Tuning a minibinder against a DUF1257 protein

The target is a DUF1257 domain-containing protein from the Terrabacteria group: MSHFTTIRTELRDKEALKKALADLGYSEIEDGHNLPLYGYQGDRRSQTADLVIRRQHVGGASNDVGFALGPDGCYTAIISEFDLHGGFQWNQKRSKLTQRYAFHTIVDTAAQQGWNVAQQEQQQDGTIRVVVQRWR

The starting design is a minibinder of 66 residues: MEEIIKELLNLGVPKKFEIELDKNNIYVTIPESEIDDPKQYDEIVKKVKKIEKKSKLIKIFVRFEK

The two are predicted to dock like this:
Amino acid sequence: MSHFTTIRTELRDKEALKKALADLGYSEIEDGHNLPLYGYQGDRRSQTADLVIRRQHVGGASNDVGFALGPDGCYTAIISEFDLHGGFQWNQKRSKLTQRYAFHTIVDTAAQQGWNVAQQEQQQDGTIRVVVQRWR
Amino acid sequence: MEEIIKELLNLGVPKKFEIELDKNNIYVTIPESEIDDPKQYDEIVKKVKKIEKKSKLIKIFVRFEK
Repeated sequence: MSHFTTIRTELRDKEALKKALADLGYSEIEDGHNLPLYGYQGDRRSQTADLVIRRQHVGGASNDVGFALGPDGCYTAIISEFDLHGGFQWNQKRSKLTQRYAFHTIVDTAAQQGWNVAQQEQQQDGTIRVVVQRWR
Repeated sequence: MEEIIKELLNLGVPKKFEIELDKNNIYVTIPESEIDDPKQYDEIVKKVKKIEKKSKLIKIFVRFEK
């Protein structure tokens, strides 16, 4: 049956992760602590997460998709075996998620340090190009 | 990754430059118009090498262009 598995990531920044998920079409994200995860039949599972994409936003046969902040400061994905290949399609989306996360990290960090993002694009091979400029 | 970006944004000399990410490679392109003192070329390369050494996986390449 569709069990939850855990996948460690190197993603640390909650807001950049939420923006990256929104870029992939998952903009409805519950943000909290120890949020329960549910299976596709509406059954509560034993796993909890800090960020949850509820299954109705993922797919018709999908389970909830969770991200839990670990003691190492990195998020762990908590995702069903079904959603690895179907529904969420973690295996297909992981690369683009990481690229969009990196993009948002650059933009957010630049803004925090007083830089303006004058140009931005993502090339067909996945390369992210950002031009930064500051007034002073 | 965040730390590396913060340090690249804090190089001190260029007020405009390009960052390009491709997997674990970062390409930094600095317009020569941003360099006031020829010694700054070596200073920037030195700083970038220091930043690169903080990561096991990330390579950083610096180029200067007209």

The site combines a target helix, bearing Y101, T105, I106 and T109, with a strand running through I128 to Q133 and the nearby loop residue W115. The binder lays its first helix against the target helix and pairs its first strand, backbone to backbone, with the target strand. All structures and binding outcomes here are computed rather than measured. Each variant is made from, and compared with, the best design so far, called the template.

What's the verdict on P14L + N24D? Favourable: predicted binding improves. In the loop after the binder's first helix, P14 only grazes target W115 and R134, whereas L14 forms a backbone hydrogen bond to R134. Losing proline's ring may let the loop settle. Loop position 24 makes no lasting contact as either residue, and binder M1 gains contact with target Y101 and A102. Neither replacement can take sole credit, and both enter the template.

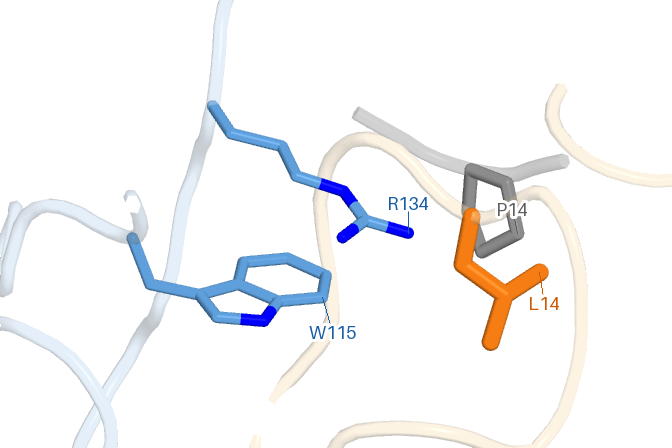
P14L near target W115 and R134, with the old side chain in gray, the new one in orange and target residues in blue. Dashes in these pictures mark polar contacts in a single prediction; only those that persist from model to model count as bonds in the text.

Is N10L + L14F a gain or a loss for predicted binding? Seemingly a loss. N10, in the binder's first helix, hydrogen-bonds to target Q113, but leucine has no polar group to offer and only brushes it. F14 keeps the backbone bond to target R134. The missing bond is a possible cause, though the bulkier ring could also contribute. The template stands.

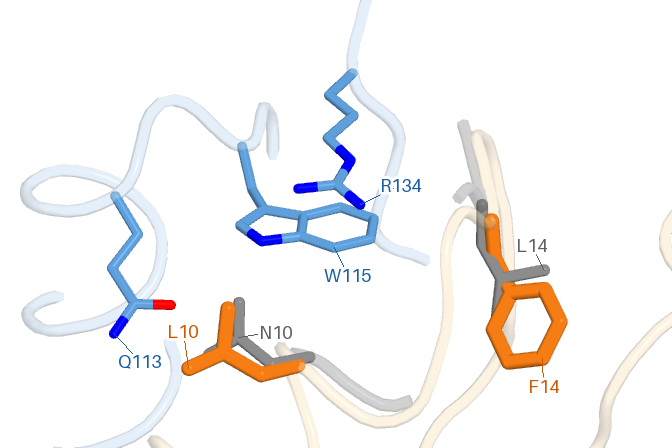
N10L + L14F with target Q113, W115 and R134.

Is it true that L57M is predicted to bind more poorly than the template? No, binding is comparable. Binder loop residue L57 has no regular partner, while methionine reaches target E10. Meanwhile binder E2 loses its hydrogen bonds to target D13 and Y101. These shifts bring no net advantage, so leucine stays.

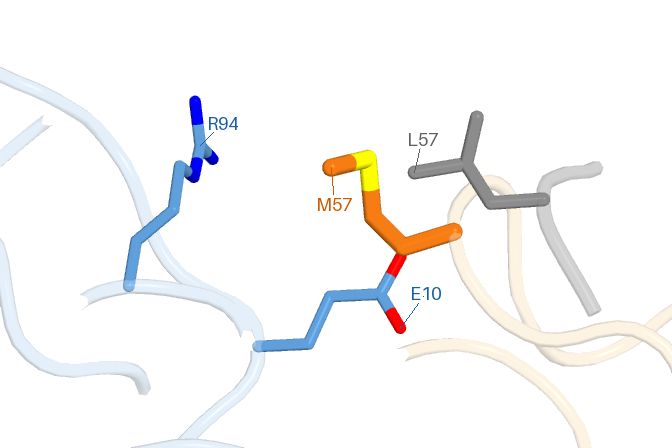
L57M with target E10 and R94.

Would you expect E2Y + E20D to loosen the binder's hold? Yes, in the model it loosens greatly. E2, at the start of the binder's helix, lies against target R12, Y101 and T105 and hydrogen-bonds to Y101 and the D13 backbone. Tyrosine gives all this up and touches T109 instead, and binder M1 loses its contacts too. On the binder's strand, D20 gains a salt bridge with target R129. The displaced helix tip looks the likelier culprit, but the pair does not isolate it. Both replacements are dropped.

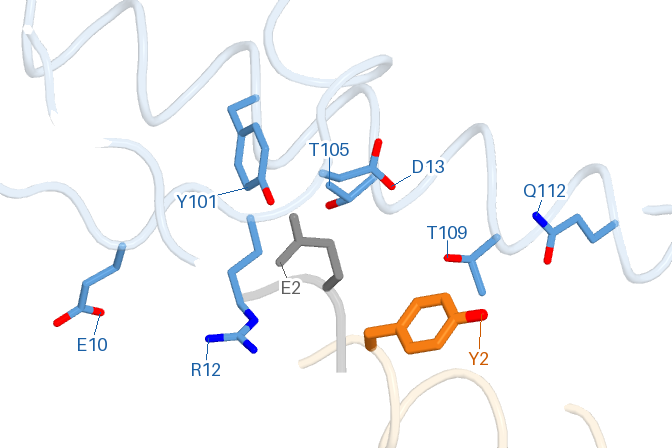
E2Y with target R12, D13, Y101, T105 and T109 among the residues drawn.

Which word fits the predicted binding of I19P, stronger or weaker? Weaker, by a wide margin. I19, in the binder's first strand, rests against target I106 and pairs its backbone with V130. With proline, the model finds no reliable way to dock the binder. Proline lacks a backbone NH and fits strands poorly, so it probably disrupts the pairing. Isoleucine is retained.

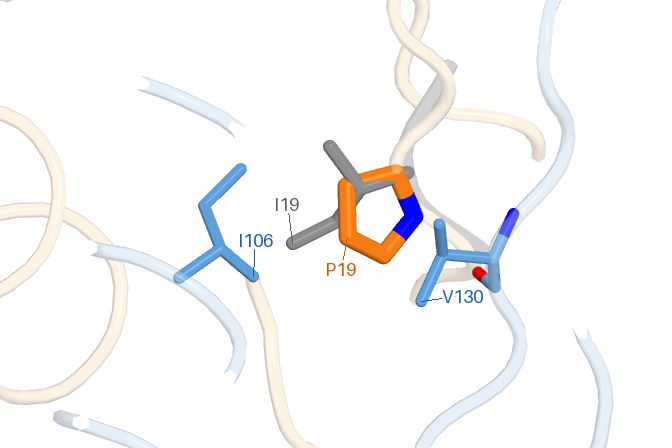
I19P with target I106 and V130.

In the model, does E18Q tighten or loosen the complex? Neither; it is about unchanged. Binder strand residue E18 lies across target R129 and V131, forming a salt bridge with the arginine. Glutamine, similar in shape but neutral, keeps both contacts and substitutes a hydrogen bond. The charge therefore seems dispensable, although the template keeps E18.

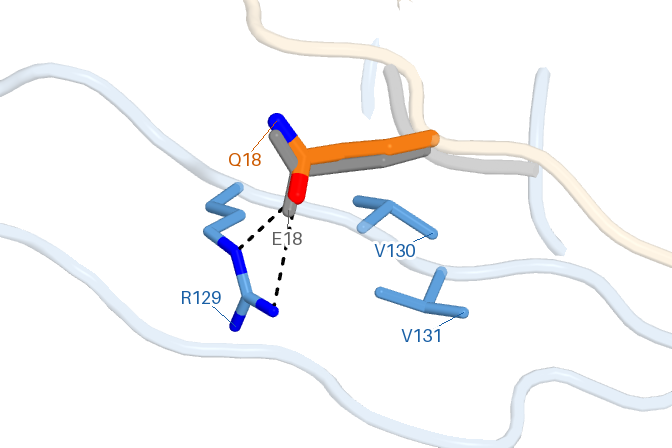
E18Q with target R129, V130 and V131.

How does I5F + I19P fare? Very unfavourably: predicted binding is much weaker, with no trustworthy docked arrangement. In the template, binder helix residue I5 sits against target T105 and I106, and I19 pairs with target V130. Since I19P alone has the same effect, this variant says nothing separate about phenylalanine at position 5. Neither replacement is kept.

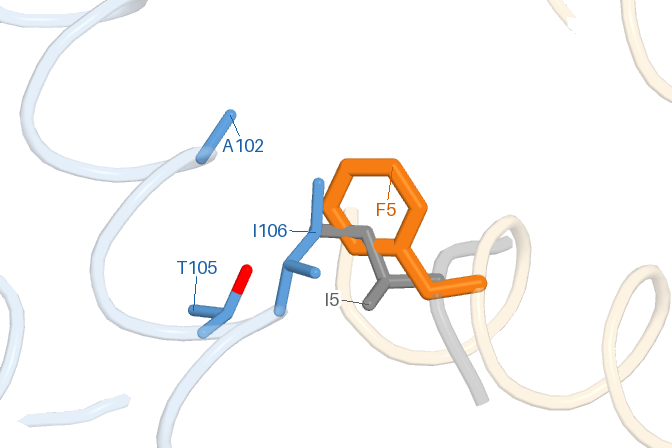
I5F with target A102, T105 and I106.

Would you call L9F a gain or a loss? The prediction points to a gain. L9 projects from the binder's helix into a largely hydrophobic patch formed by target T109, A110, W115 and V132. Phenylalanine keeps these neighbours and also reaches I106, suggesting that the larger ring fills the space better. The gain comes despite losing position 9's backbone bond to target W115 and binder N10's bond to target Q113. F9 joins the template.

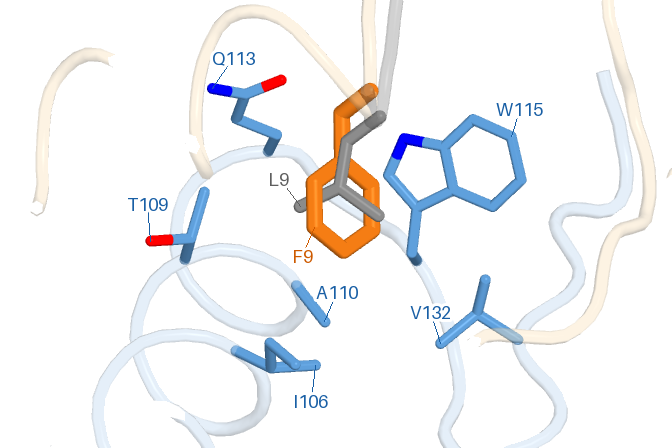
L9F with target I106, T109, A110, Q113, W115 and V132.

Does F9L + L21G bind more poorly than the template in the model? Yes, far more poorly, and no convincing complex emerges. L21, on the binder's first strand, nestles against target A102, F103 and I106, while its backbone bonds to Q99 and I128. Glycine removes the side chain and makes the strand more flexible. Because the previous template docks with leucine at position 9, the collapse points to L21G. The template is unchanged.

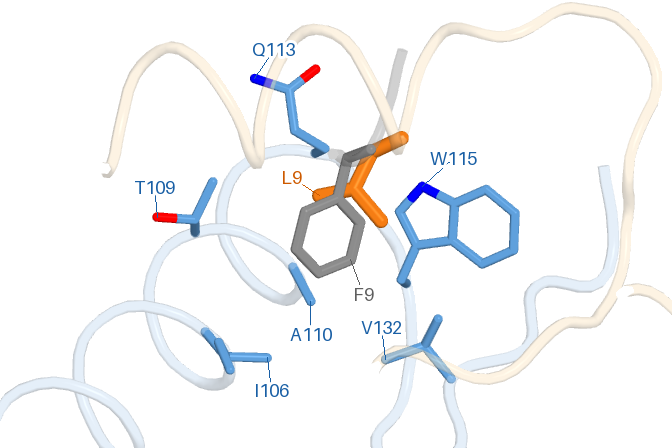
F9L with target I106, T109, A110, W115 and V132.

Should K16E loosen the binder's hold? No, the computed hold is about the same. Binder strand residue K16 lies along target V131 and Q133, and glutamate does likewise, adding a hydrogen bond to Q133. Both partners are uncharged, which may explain why reversing the charge matters so little. Lysine remains.

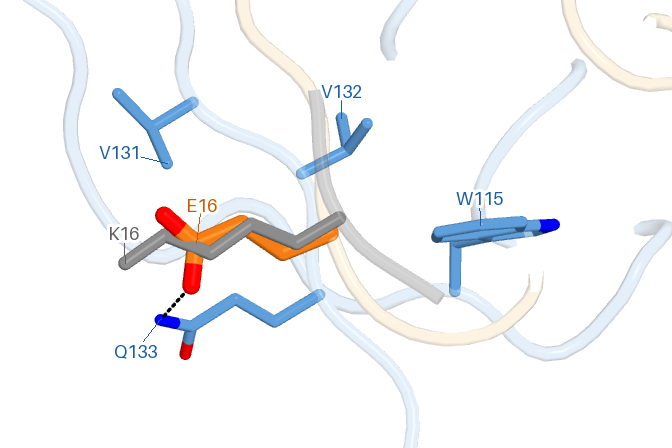
K16E with target W115, V131, V132 and Q133.

Is the predicted binding of F17N stronger or weaker? Much weaker. F17, in the binder's strand, presses against target W115 and V132 and pairs its backbone with V132. With asparagine, the model cannot place the binder with any assurance. A small polar side chain presumably leaves this hydrophobic patch poorly covered, and it may also unsettle the binder's own fold. F17 is kept.

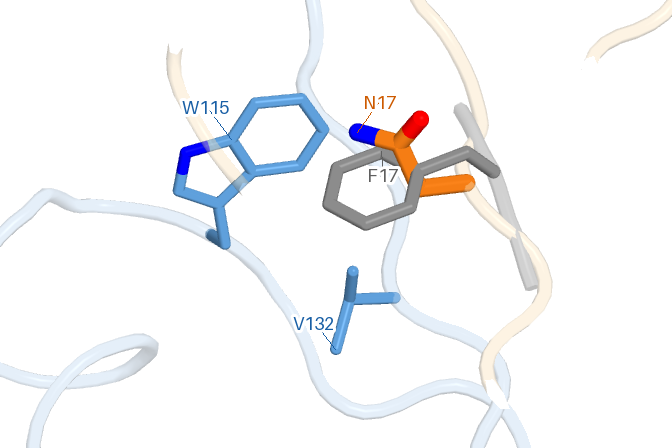
F17N with target W115 and V132.

Does K15R tighten or loosen the modelled complex? Neither, to any clear degree. In the loop leading into the binder's strand, lysine and arginine both pair their backbone with target R134 and lean against R136. Swapping one long, positive side chain for another preserves the local arrangement, and the template keeps K15.

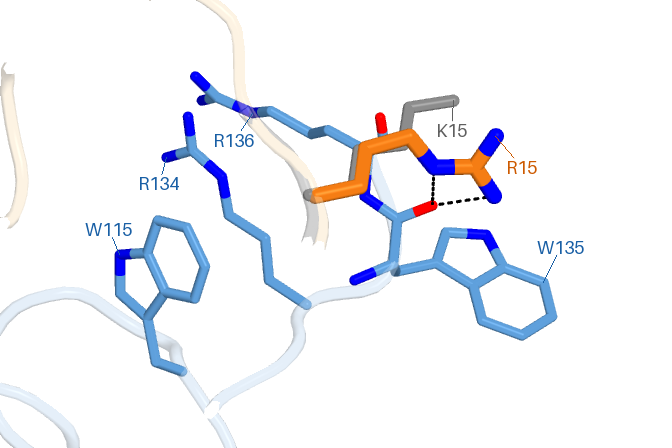
K15R with target W115, R134, W135 and R136.

What should we make of E2M + F9K? It is strongly unfavourable, with much weaker predicted binding. Methionine loses the hydrogen bonds of binder E2 to target R12, D13 and Y101, and touches T109 instead. Lysine leaves most of F9's hydrophobic patch, keeping target W115 and bonding to the Q113 backbone. Binder I5 and K6 also reach target Q113, suggesting that the helix has shifted. Losing the polar anchor or putting a charge in the patch could each be responsible, and both replacements are discarded.

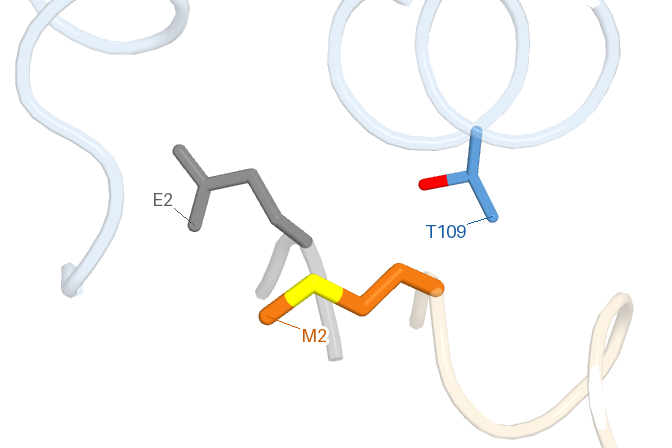
E2M with target T109, the old binder laid onto the new pose.

Does L57E count as a gain or a loss? Seemingly neither; the prediction is a wash. In the current template, binder L57 touches target E10, whereas glutamate forms a salt bridge with target R94. An exposed ion pair competes with water and may be worth little. As with methionine, this loop position makes little difference, and leucine stays.

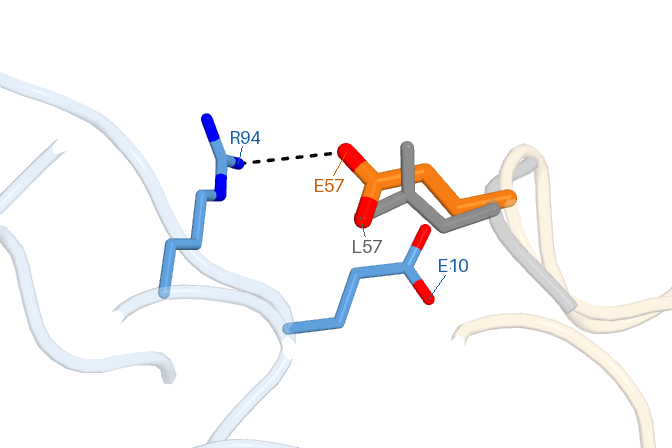
L57E with target E10 and R94.

Is K23G a poorer binder than the template? No, it is predicted to bind more strongly. K23, in the loop after the binder's first strand, rests against target S95, while glycine only skims S95, T98 and Q99. The contacts do not explain the gain. Glycine may ease the turn, or removing a positive charge near target R94 may help. G23 is carried into the template.

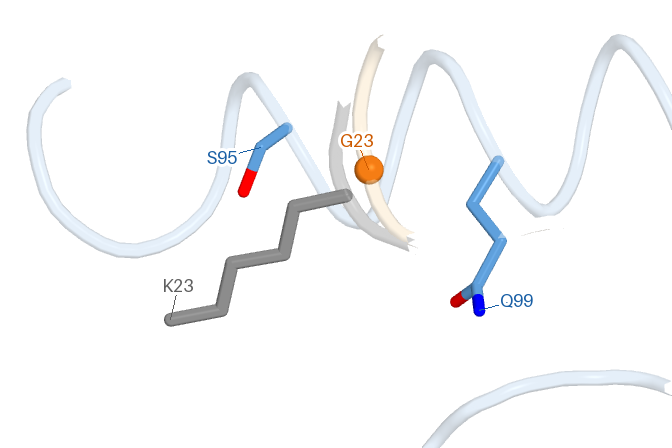
K23G with target S95 and Q99.

Would you expect L21M to loosen the hold? Yes, the modelled hold loosens. Methionine keeps binder L21's backbone bonds to target Q99 and I128 and its contacts with A102, F103 and I106, and it even settles against I128. With none of these lost, the reason is uncertain, but branched leucine may fit more snugly than a longer, more flexible chain. L21 stays.

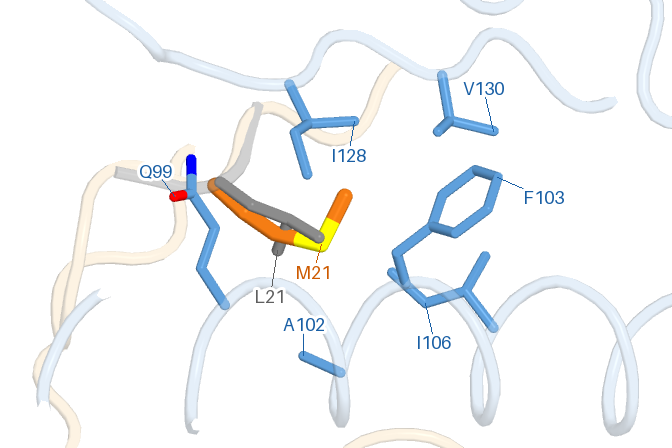
L21M with target Q99, A102, F103, I106, I128 and V130.

For L21A, is the word stronger or weaker? Weaker, and greatly so in the prediction. Alanine makes only glancing contact with target A102 and I106, no longer reaches F103, and loses the backbone bonds to Q99 and I128. Binder F9 also parts from target I106. Together with the glycine variant, this suggests that leucine's bulk holds this end of the strand in place. The replacement is dropped.

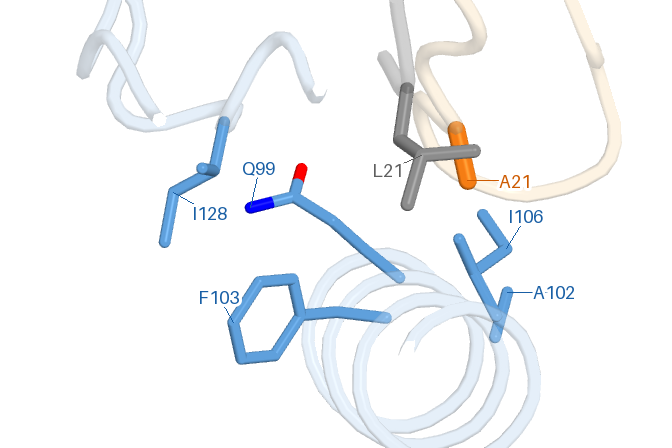
L21A with target Q99, A102, F103, I106 and I128.

Does F9Y tighten or loosen the computed complex? Neither; it is about level with the template. Tyrosine keeps binder F9's contacts with target A110, W115 and V132, gives up T109 and adds Q113. It also hydrogen-bonds to the backbone of target I106, which may offset the cost of burying a hydroxyl. Either ring appears to suit the patch, and F9 remains.

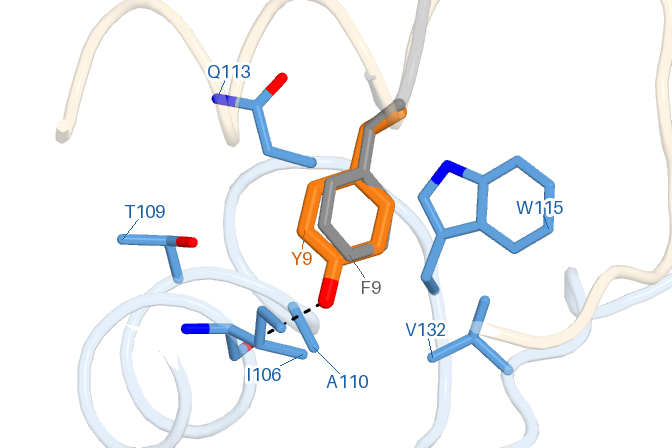
F9Y with target I106, T109, A110, Q113, W115 and V132.

The best design overall carries L9F + P14L + K23G + N24D. It is predicted to bind far better than the start, with a confidently modelled interface in which binder D24 now forms a salt bridge with target R94. Its sequence is: MEEIIKELFNLGVLKKFEIELDGDNIYVTIPESEIDDPKQYDEIVKKVKKIEKKSKLIKIFVRFEK

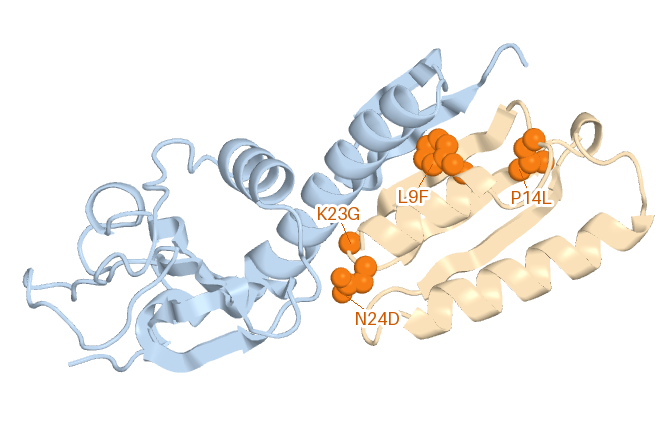
The whole final complex, with the target in pale blue, the binder in pale orange and the side chains that differ from the start as orange spheres.

The predictions favour a binder that pairs its strand with the target's and anchors it with hydrophobic side chains. On the binder, that means phenylalanine or tyrosine at 9 and phenylalanine at 17, both against target W115 and V132, isoleucine at 19 against target I106, and leucine at 21 against target A102, F103 and I106. They disfavour proline at 19, asparagine at 17, and a smaller side chain or methionine at 21.

In the binder's loops, the predictions favour glycine at 23 and the combination of L14 and D24. Keeping binder E2 for its hydrogen bonds and keeping charge away from position 9 look prudent, though that evidence comes only from paired replacements. Binder positions 15, 16, 18 and 57 tolerate the replacements tried, but new polar contacts there bring no clear predicted benefit.